Researcher: One glutamate on this target draws the eye: it is acidic, yet it sits beside greasy neighbours, and the binder's first helix reaches it with both an arginine and a leucine. The target is the UVR domain-containing protein from a Limisphaerales bacterium.
Target: MLVLESGDPYAAINIVQDTINKIRSLPPLEDETFEFEYARSLKALEELLTHLRNTFGKSELERLEEELRWAIEEQAFERAAELRDRIRALKAKQTPPTNN
The binder is an 80-residue minibinder.
Starting binder: SSPREELEELMDEALSKTVGIVVVLILFAALKYPDVFAGSEAVKEMARRIAEEDPELKEDAEEFLKLAEEALEAEEAAAS

Folding the sequences together gives this model.
């Protein structure tokens, strides 16, 4: 099998980005071995994310926002409404609302 | 519960989920950071399959497996 990208690469972008965010939220340890592993793991994931974005382009949210701008520009208002609803749903999944 | 255990679990989960999606990009990242990727059995299994199935990437996959072995041996020596 020469499947270079056999799944959804935009899902891979989201998984890697979410993992980076979770790792950055870990509490620090005063342990030189952990600090080395932490820094190496973040660096590896950040470079992977950069390559994923360079190869496959923007995240689903960024792609949908670009399509929304294009739909408004062409006065395709029914499509713009559909895209706005999808963008709102994706933002809710990534940053669920909490009380102020 | 410890930050080290959480880091290892986060890395393992992320690599296991992404290796089936973006095989080539994962392989080249693994060649650059073999110590980070050596702990993932999913990535090593991917590399073994590439070495058997893809003549253009065979040498790269075999190189990763060699570097991963060396990284794990170094970790075991340091832990003893």
């Amino acid at each position: 099998m020469l499947v270079l990208e056999s799944g959804d690469p935009y899902a891979a972008i989201n998984i890697v980005q979410d993992t980076i965010n979770k790792i950055r939220s870990l509490p620090p340890l005063e342990d030189e071995t952990f600090e080395f592993e932490y820094a190496r793991s973040l660096k590896a994931l950040e470079e992977l994310l950069t390559h994923l974005r360079n190869t496959f382009g923007k995240s689903e949210l960024e792609r949908l926002e670009e399509e929304l701008r294009w739909a408004i520009e062409e006065q395709a208002f029914e499509r713009a409404a559909e895209l706005r609803d999808r963008i709102r749903a994706l933002k809710a999944k990534q940053t669920p609302p909490t009380n102020n | 519960s410890s930050p080290r255990e959480e880091l290892e679990e986060l890395m393992d989960e992320a690599l296991s989920k992404t290796v089936g999606i973006v095989v080539v990009l994962i392989l080249f990242a693994a060649l650059k950071y073999p110590d980070v990727f050596a702990g993932s059995e999913a990535v090593k299994e991917m590399a073994r399959r590439i070495a058997e199935e893809d003549p253009e990437l065979k040498e790269d996959a075999e190189e990763f497996l060699k570097l991963a072995e060396e990284a794990l041996e170094a970790e075991e020596a340091a832990a003893s």
What is modelled around that glutamate?

Modeller: It is target Glu37. Binder Arg4 forms salt bridges with it and with target Asp31, while binder Leu7 packs against it and against target Ile23, Leu26 and Phe34. Every pose and verdict here is a structure prediction model's opinion of the interface, not a laboratory measurement. The starting design is the first baseline.

Researcher: Step 1 is p.Leu10Ile/p.Leu25Ala/p.Tyr33Lys. Leu10, on helix 1, packs on target Lys22, Ile23 and Leu26. Leu25, on helix 2, packs on target His51, Leu52, Thr55 and Phe56. Tyr33, in a loop, packs on target Arg40, Lys43, Ala44 and Glu47, and hydrogen-bonds to Glu47. Does the set raise, lower or preserve binding?

Modeller: It is predicted to lower it. The variant isn't placed confidently, so no new contacts can be read. Lys33 would bring positive charge near target Arg40 and Lys43, which may hurt, but the three substitutions can't be separated. The baseline stays.

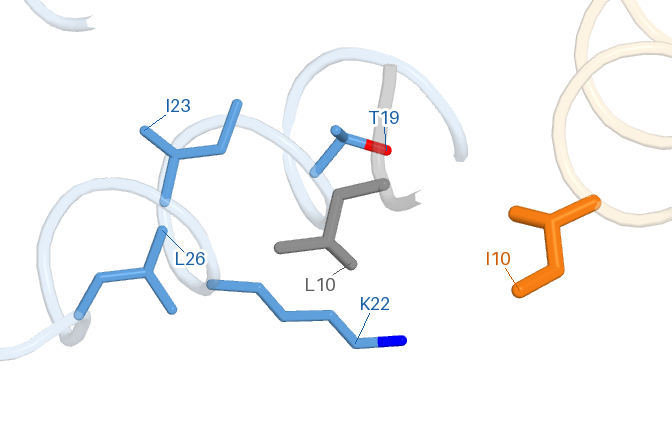
Close-up of p.Leu10Ile on the baseline's pose, with the old side chain gray, the new one orange, and target Thr19, Lys22, Ile23 and Leu26 blue. Only one of the repeated predictions is pictured each time, with dashes for its possible hydrogen bonds; the description keeps to bonds found in a majority of the models.

Researcher: Step 2 is p.Ala29Ser, on helix 2, where the alanine only just reaches target Leu48. I wonder how it affects recognition of the target.

Modeller: Predicted recognition looks essentially the same. Ser29 also only grazes Leu48, and binder Pro3 loses its packing on target Phe34. One small side chain replaces another, which probably explains the small effect. The baseline is unchanged.

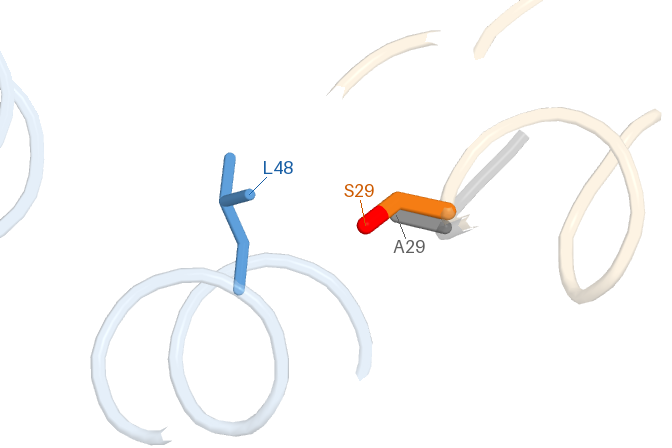
Close-up of p.Ala29Ser beside target Leu48.

Researcher: Step 3 is p.Phe28Tyr, next door on helix 2. Phe28 has no lasting contact with the target. Does the substitution make the association less stable?

Modeller: No, the predicted stability is about the same. Tyr28 isn't confidently positioned, so its contacts stay unknown. A side chain without steady contacts probably has little to lose. The baseline stands.

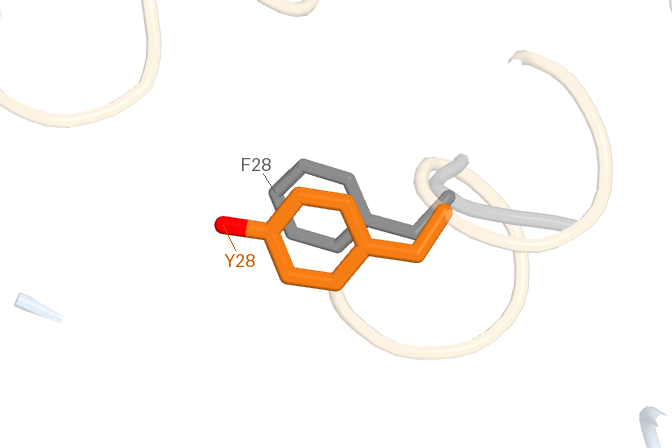
Close-up of p.Phe28Tyr, with no target residue near enough to draw.

Researcher: Step 4 is p.Met46Gln, on helix 4. Met46 has no steady contact with the target either. Is binding raised, lowered or preserved?

Modeller: The prediction is that it is raised, plainly. Gln46 makes no steady contact itself. Elsewhere, binder Gly20 gains a backbone-to-backbone hydrogen bond with target Ser6, and binder Val24 now packs on target Leu2. Nothing in the contacts at position 46 explains the gain. p.Met46Gln is carried forward into the new baseline.

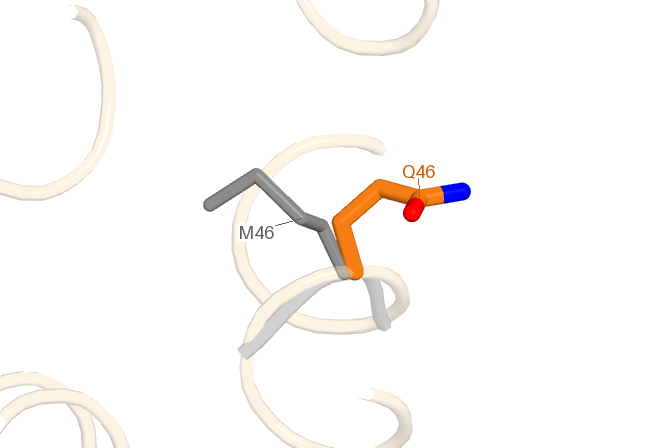
Close-up of p.Met46Gln, with no target residue near enough to draw.

Researcher: Step 5 is p.Val22Ile. Val22 sits in the loop after helix 1 and packs on target Pro9, Ala12, Leu52 and Phe56. What happens to recognition?

Modeller: Recognition is expected to suffer. The new pose is too uncertain to read. Isoleucine is just as greasy but larger, so the pocket may lack room for it. Val22 remains in the baseline.

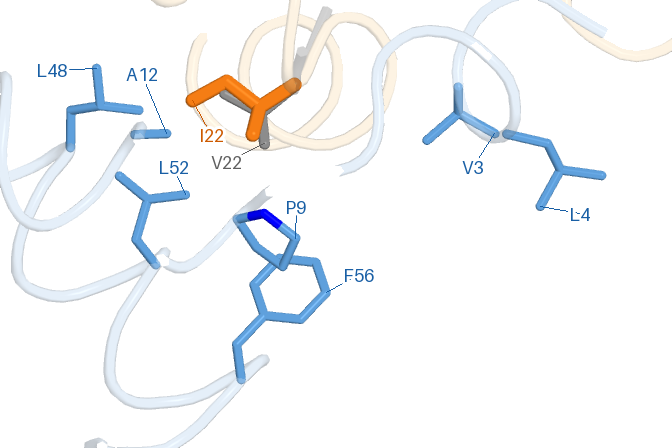
Close-up of p.Val22Ile with target Val3, Leu4, Pro9, Ala12, Leu48, Leu52 and Phe56.

Researcher: Step 6 is p.Val36Gly, on helix 3. Val36 packs on target Arg40, Ser41 and Ala44. Is the association less stable with glycine?

Modeller: Yes, much less stable, by prediction. No trustworthy pose emerges. Glycine has no side chain to fill the space valine occupies, which is the likely reason. The baseline keeps Val36.

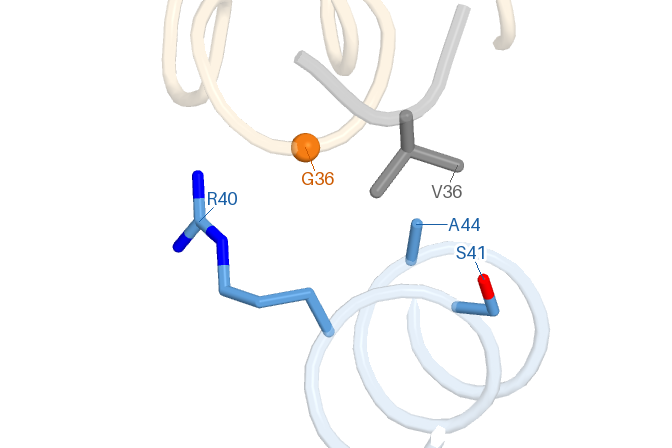
Close-up of p.Val36Gly on the baseline's pose, with target Arg40, Ser41 and Ala44.

Researcher: Step 7 is p.Met11Ala/p.Gly20Lys/p.Ile21Met, all on helix 1. Met11 packs on target Ile23, Ser41 and Leu45; Gly20 shares backbone hydrogen bonds with target Glu5 and Ser6; Ile21 packs on target Gly7 and Ala12. Which way does binding go?

Modeller: Down, and by a large margin, according to the model. The new contacts can't be resolved. Alanine is much smaller than Met11, so lost packing may contribute, but no single substitution can be blamed. The baseline holds.

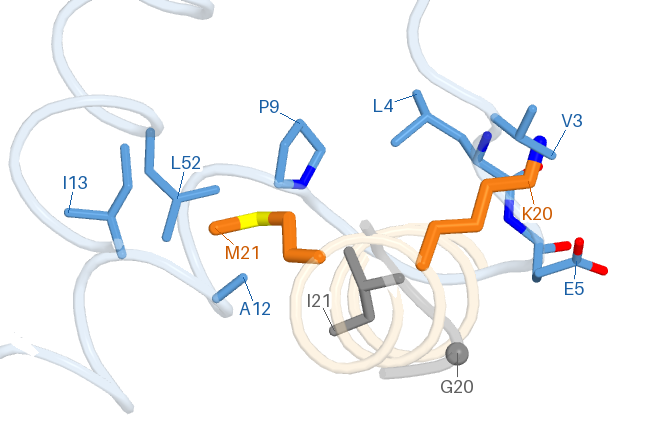
Close-up of p.Gly20Lys and p.Ile21Met on the baseline's pose, with target Val3, Leu4, Glu5, Pro9, Ala12, Ile13 and Leu52.

Researcher: Step 8 is p.Glu6Pro/p.Thr18Glu/p.Glu59Asp. On helix 1, Glu6 packs on target Leu26 and Thr18 on target Ala12 and Ile15. On helix 5, Glu59 lies near target Glu78, a like charge. How does recognition fare?

Modeller: It is predicted to suffer badly, with no dependable pose. Proline tends to disrupt helices, and Glu18 would put charge beside greasy residues. Either could matter, but the trial doesn't isolate them. The baseline stays put.

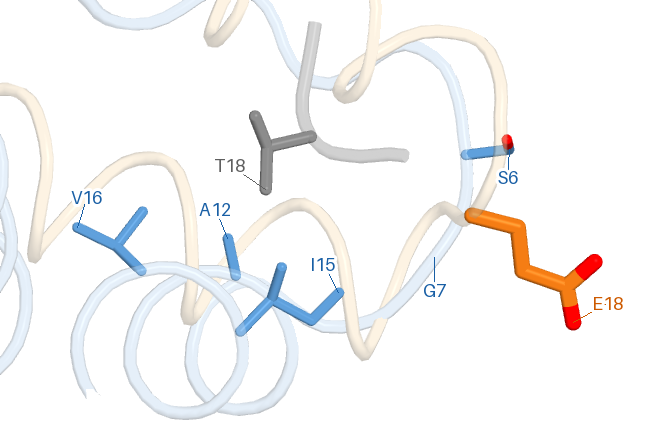
Close-up of p.Thr18Glu on the baseline's pose, with target Ser6, Gly7, Ala12, Ile15 and Val16.

Researcher: Step 9 is p.Phe28Trp. In the current baseline's model, Phe28 packs on target Trp70, Ala76 and Arg79. Does tryptophan weaken the association?

Modeller: No, its modelled stability is about the same. Trp28 packs on target Glu47 and His51 instead, while the Gly20 backbone bond with target Ser6 disappears. Those exchanges may roughly cancel. Phe28 stays in the baseline.

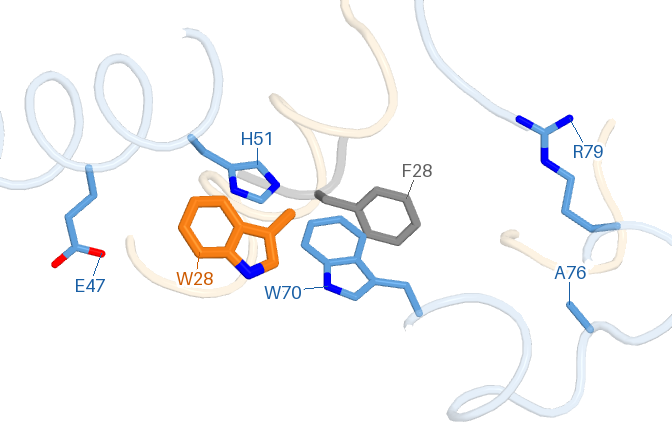
Close-up of p.Phe28Trp with target Glu47, His51, Trp70, Ala76 and Arg79.

Researcher: Step 10 is p.Ala14Asn, in the middle of helix 1, where Ala14 packs on target Thr19. Is binding raised, lowered or preserved?

Modeller: The model expects it to be lowered sharply, and gives no reliable pose. Asparagine is bulkier and more polar than alanine, and this spot may suit neither property. The baseline keeps Ala14.

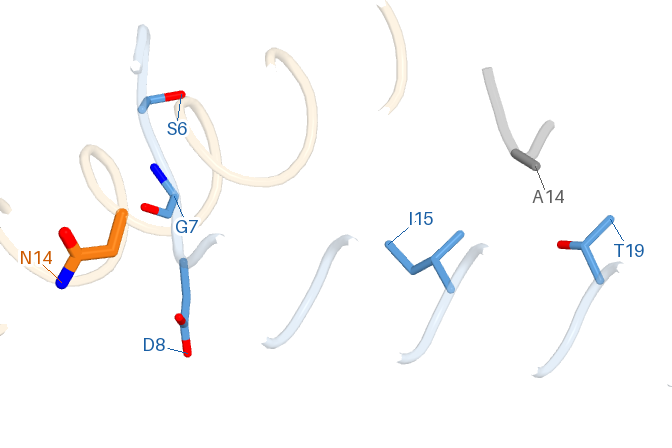
Close-up of p.Ala14Asn on the baseline's pose, with target Ser6, Gly7, Asp8, Ile15 and Thr19.

Researcher: Step 11 is p.Leu7Asn. Leu7, on helix 1, packs on target Ile23, Leu26, Phe34, Glu37 and Tyr38. What does asparagine do to recognition?

Modeller: Predicted recognition suffers heavily, and the contacts are left unresolved. The likely reason is a polar side chain replacing a greasy one among mostly hydrophobic neighbours. Leu7 stays.

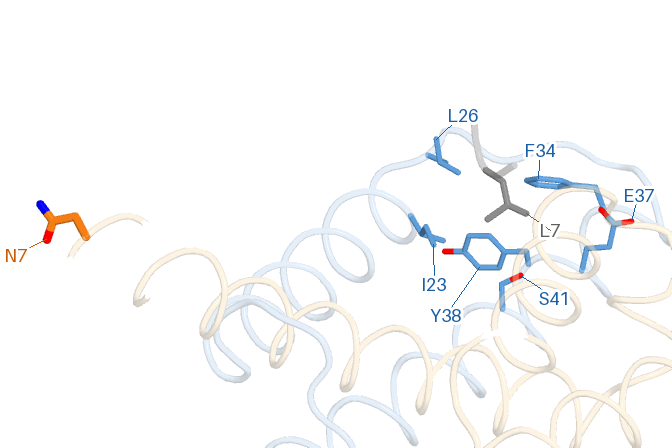
Close-up of p.Leu7Asn on the baseline's pose, with target Ile23, Leu26, Phe34, Glu37, Tyr38 and Ser41.

Researcher: Step 12 is p.Leu57Arg, on helix 5, where Leu57 packs on target Arg79. Does this make the association less stable?

Modeller: Yes, plainly less stable in the prediction, again without a clear pose. Arginine would set positive charge near the target's own Arg79, so repulsion is a reasonable suspect. No change to the baseline.

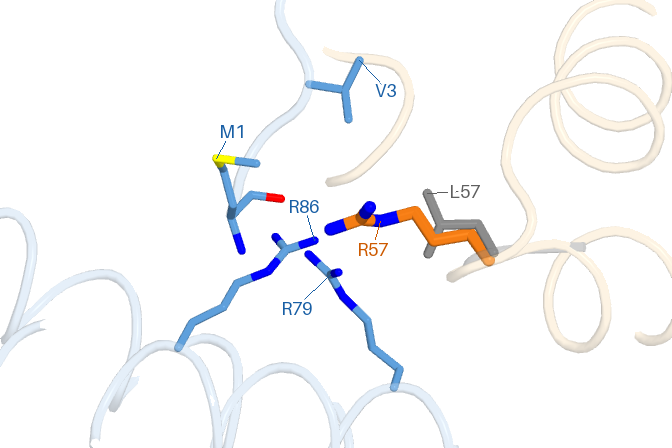
Close-up of p.Leu57Arg on the baseline's pose, with target Met1, Val3, Arg79 and Arg86.

Researcher: Step 13 is p.Phe28Tyr/p.Ala29Ser/p.Gly39Lys. Phe28 packs on target Trp70, Ala76 and Arg79, and Ala29 on target Trp70. Gly39, on helix 3, has no steady contact. What is the effect on binding?

Modeller: It is predicted to rise by a large margin. Lys39 forms a salt bridge with target Glu37. Tyr28 has no steady contact, and Ser29 only just meets target Leu48. Binder Val24 loses its packing on target Val3, and binder Arg49 its salt bridge with target Glu5. Lys39's opposite charge is the likeliest contributor, since the other two substitutions were each about neutral alone on the starting design. Still, p.Gly39Lys isn't tested by itself. All three join the baseline.

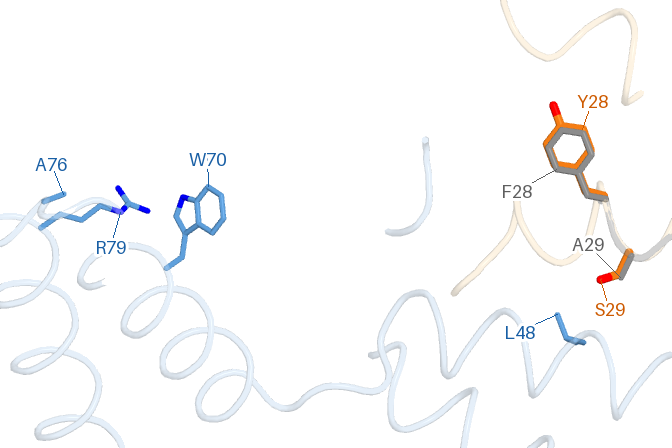
Close-up of p.Phe28Tyr and p.Ala29Ser with target Leu48, Trp70, Ala76 and Arg79.

Researcher: Step 14 is p.Leu25Glu, on helix 2. Leu25 now packs on target His51 and Leu52. How does glutamate affect recognition?

Modeller: Recognition is predicted to improve plainly. Glu25 packs on target Leu52 and Phe56, though it also lies near target Glu5, a like charge. The backbones of binder Val23 and Val24 gain hydrogen bonds to Glu5, and Val23 packs on it too. These neighbouring gains may outweigh the repulsion. p.Leu25Glu enters the baseline.

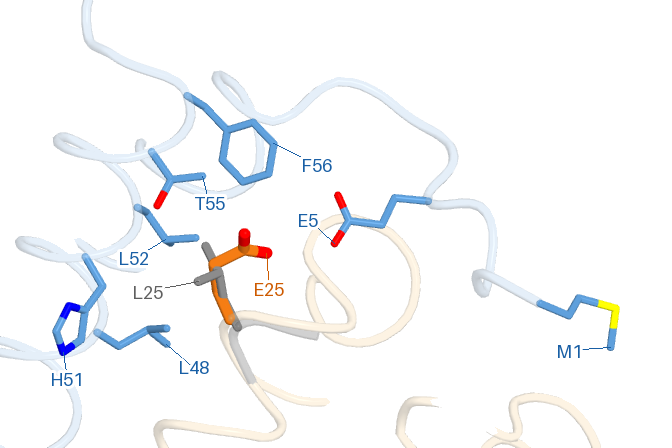
Close-up of p.Leu25Glu with target Met1, Glu5, Leu48, His51, Leu52, Thr55 and Phe56.

Researcher: Step 15 is p.Leu7Met/p.Met11Phe/p.Lys17Glu, along helix 1. Leu7 packs on target Ile23, Leu26, Phe34, Glu37 and Tyr38; Met11 on target Ile23, Ser41 and Leu45; Lys17 on target Ile15. Is the association less stable?

Modeller: Yes, it is predicted to be plainly less stable. Met7 loses Glu37, Phe11 keeps only Leu45, and Glu17 merely brushes Ile15. The Gly20 bond with target Ser6 and Val23's contacts with target Glu5 also vanish. Poorer packing probably contributes, but the shares can't be divided. The baseline stays.

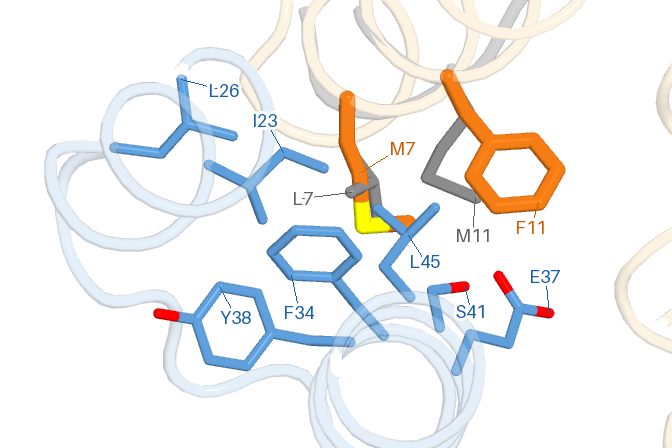
Close-up of p.Leu7Met and p.Met11Phe with target Ile23, Leu26, Phe34, Glu37, Tyr38, Ser41 and Leu45.

Researcher: Step 16 is p.Arg4Glu/p.Ala14Leu/p.Glu25Gln. Arg4 bridges target Asp31 and Glu37 and packs on target Phe34; Ala14 packs on target Thr19; Glu25 packs on target Leu52 and Phe56, near Glu5. Where does binding go?

Modeller: Sharply down, the model predicts. The binder shifts, and none of the three new side chains keeps a steady contact. Pro3 loses target Pro27, Leu7 loses Tyr38, and Met11 loses Ile23. Glu4 would face two acids where Arg4 had attracted them, a likely problem, though the trio isn't separated. The baseline is kept.

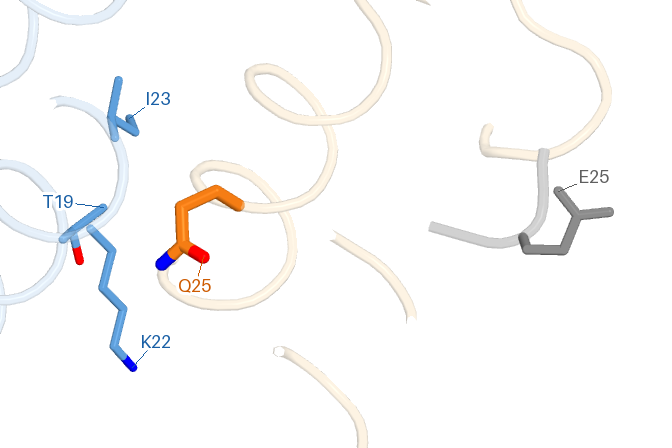
Close-up of p.Glu25Gln with target Thr19, Lys22 and Ile23.

Researcher: Which design is best overall, then?

Modeller: The one carrying p.Leu25Glu/p.Phe28Tyr/p.Ala29Ser/p.Gly39Lys/p.Met46Gln, predicted to be far better than the start. Whether it really binds is unknown.
Final binder: SSPREELEELMDEALSKTVGIVVVEILYSALKYPDVFAKSEAVKEQARRIAEEDPELKEDAEEFLKLAEEALEAEEAAAS

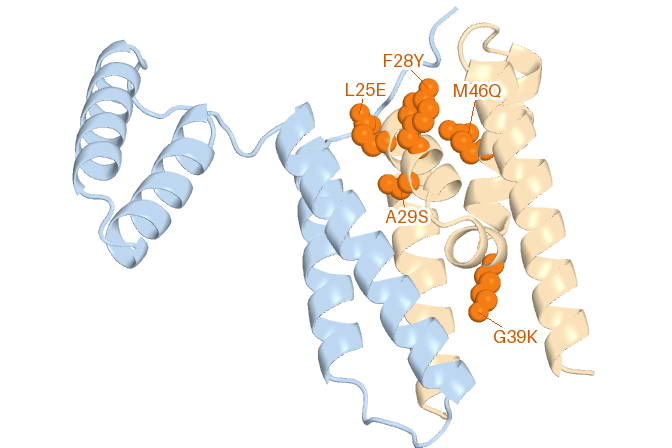
The whole final complex, target pale blue and binder pale orange, with the side chains that differ from the start as orange spheres.

Researcher: What does this target want from a binder?

Modeller: The predictions favor a greasy stripe on helix 1. Leu7 should stay hydrophobic, as asparagine there is costly; Leu10 and Met11 extend the stripe, though they are changed only in groups. Ala14 favors something small: asparagine fails alone, and leucine fails within a group. Val22 and Val36 favor valine, the first over a larger side chain, the second over none.

Around the stripe, charge should complement the target. Arg4, and probably Lys39, suit the acidic patch at target Asp31 and Glu37, while Lys32 and Tyr33 meet target Glu47. Avoid placing arginine at position 57, near target Arg79.

Other positions are less clear-cut. Position 28 tolerates several aromatics. Position 25 does well with glutamate despite a nearby acid, while alanine and glutamine there appear only in losing groups. The gain from Gln46 has no contact to explain it, so it's a weak basis for a general rule.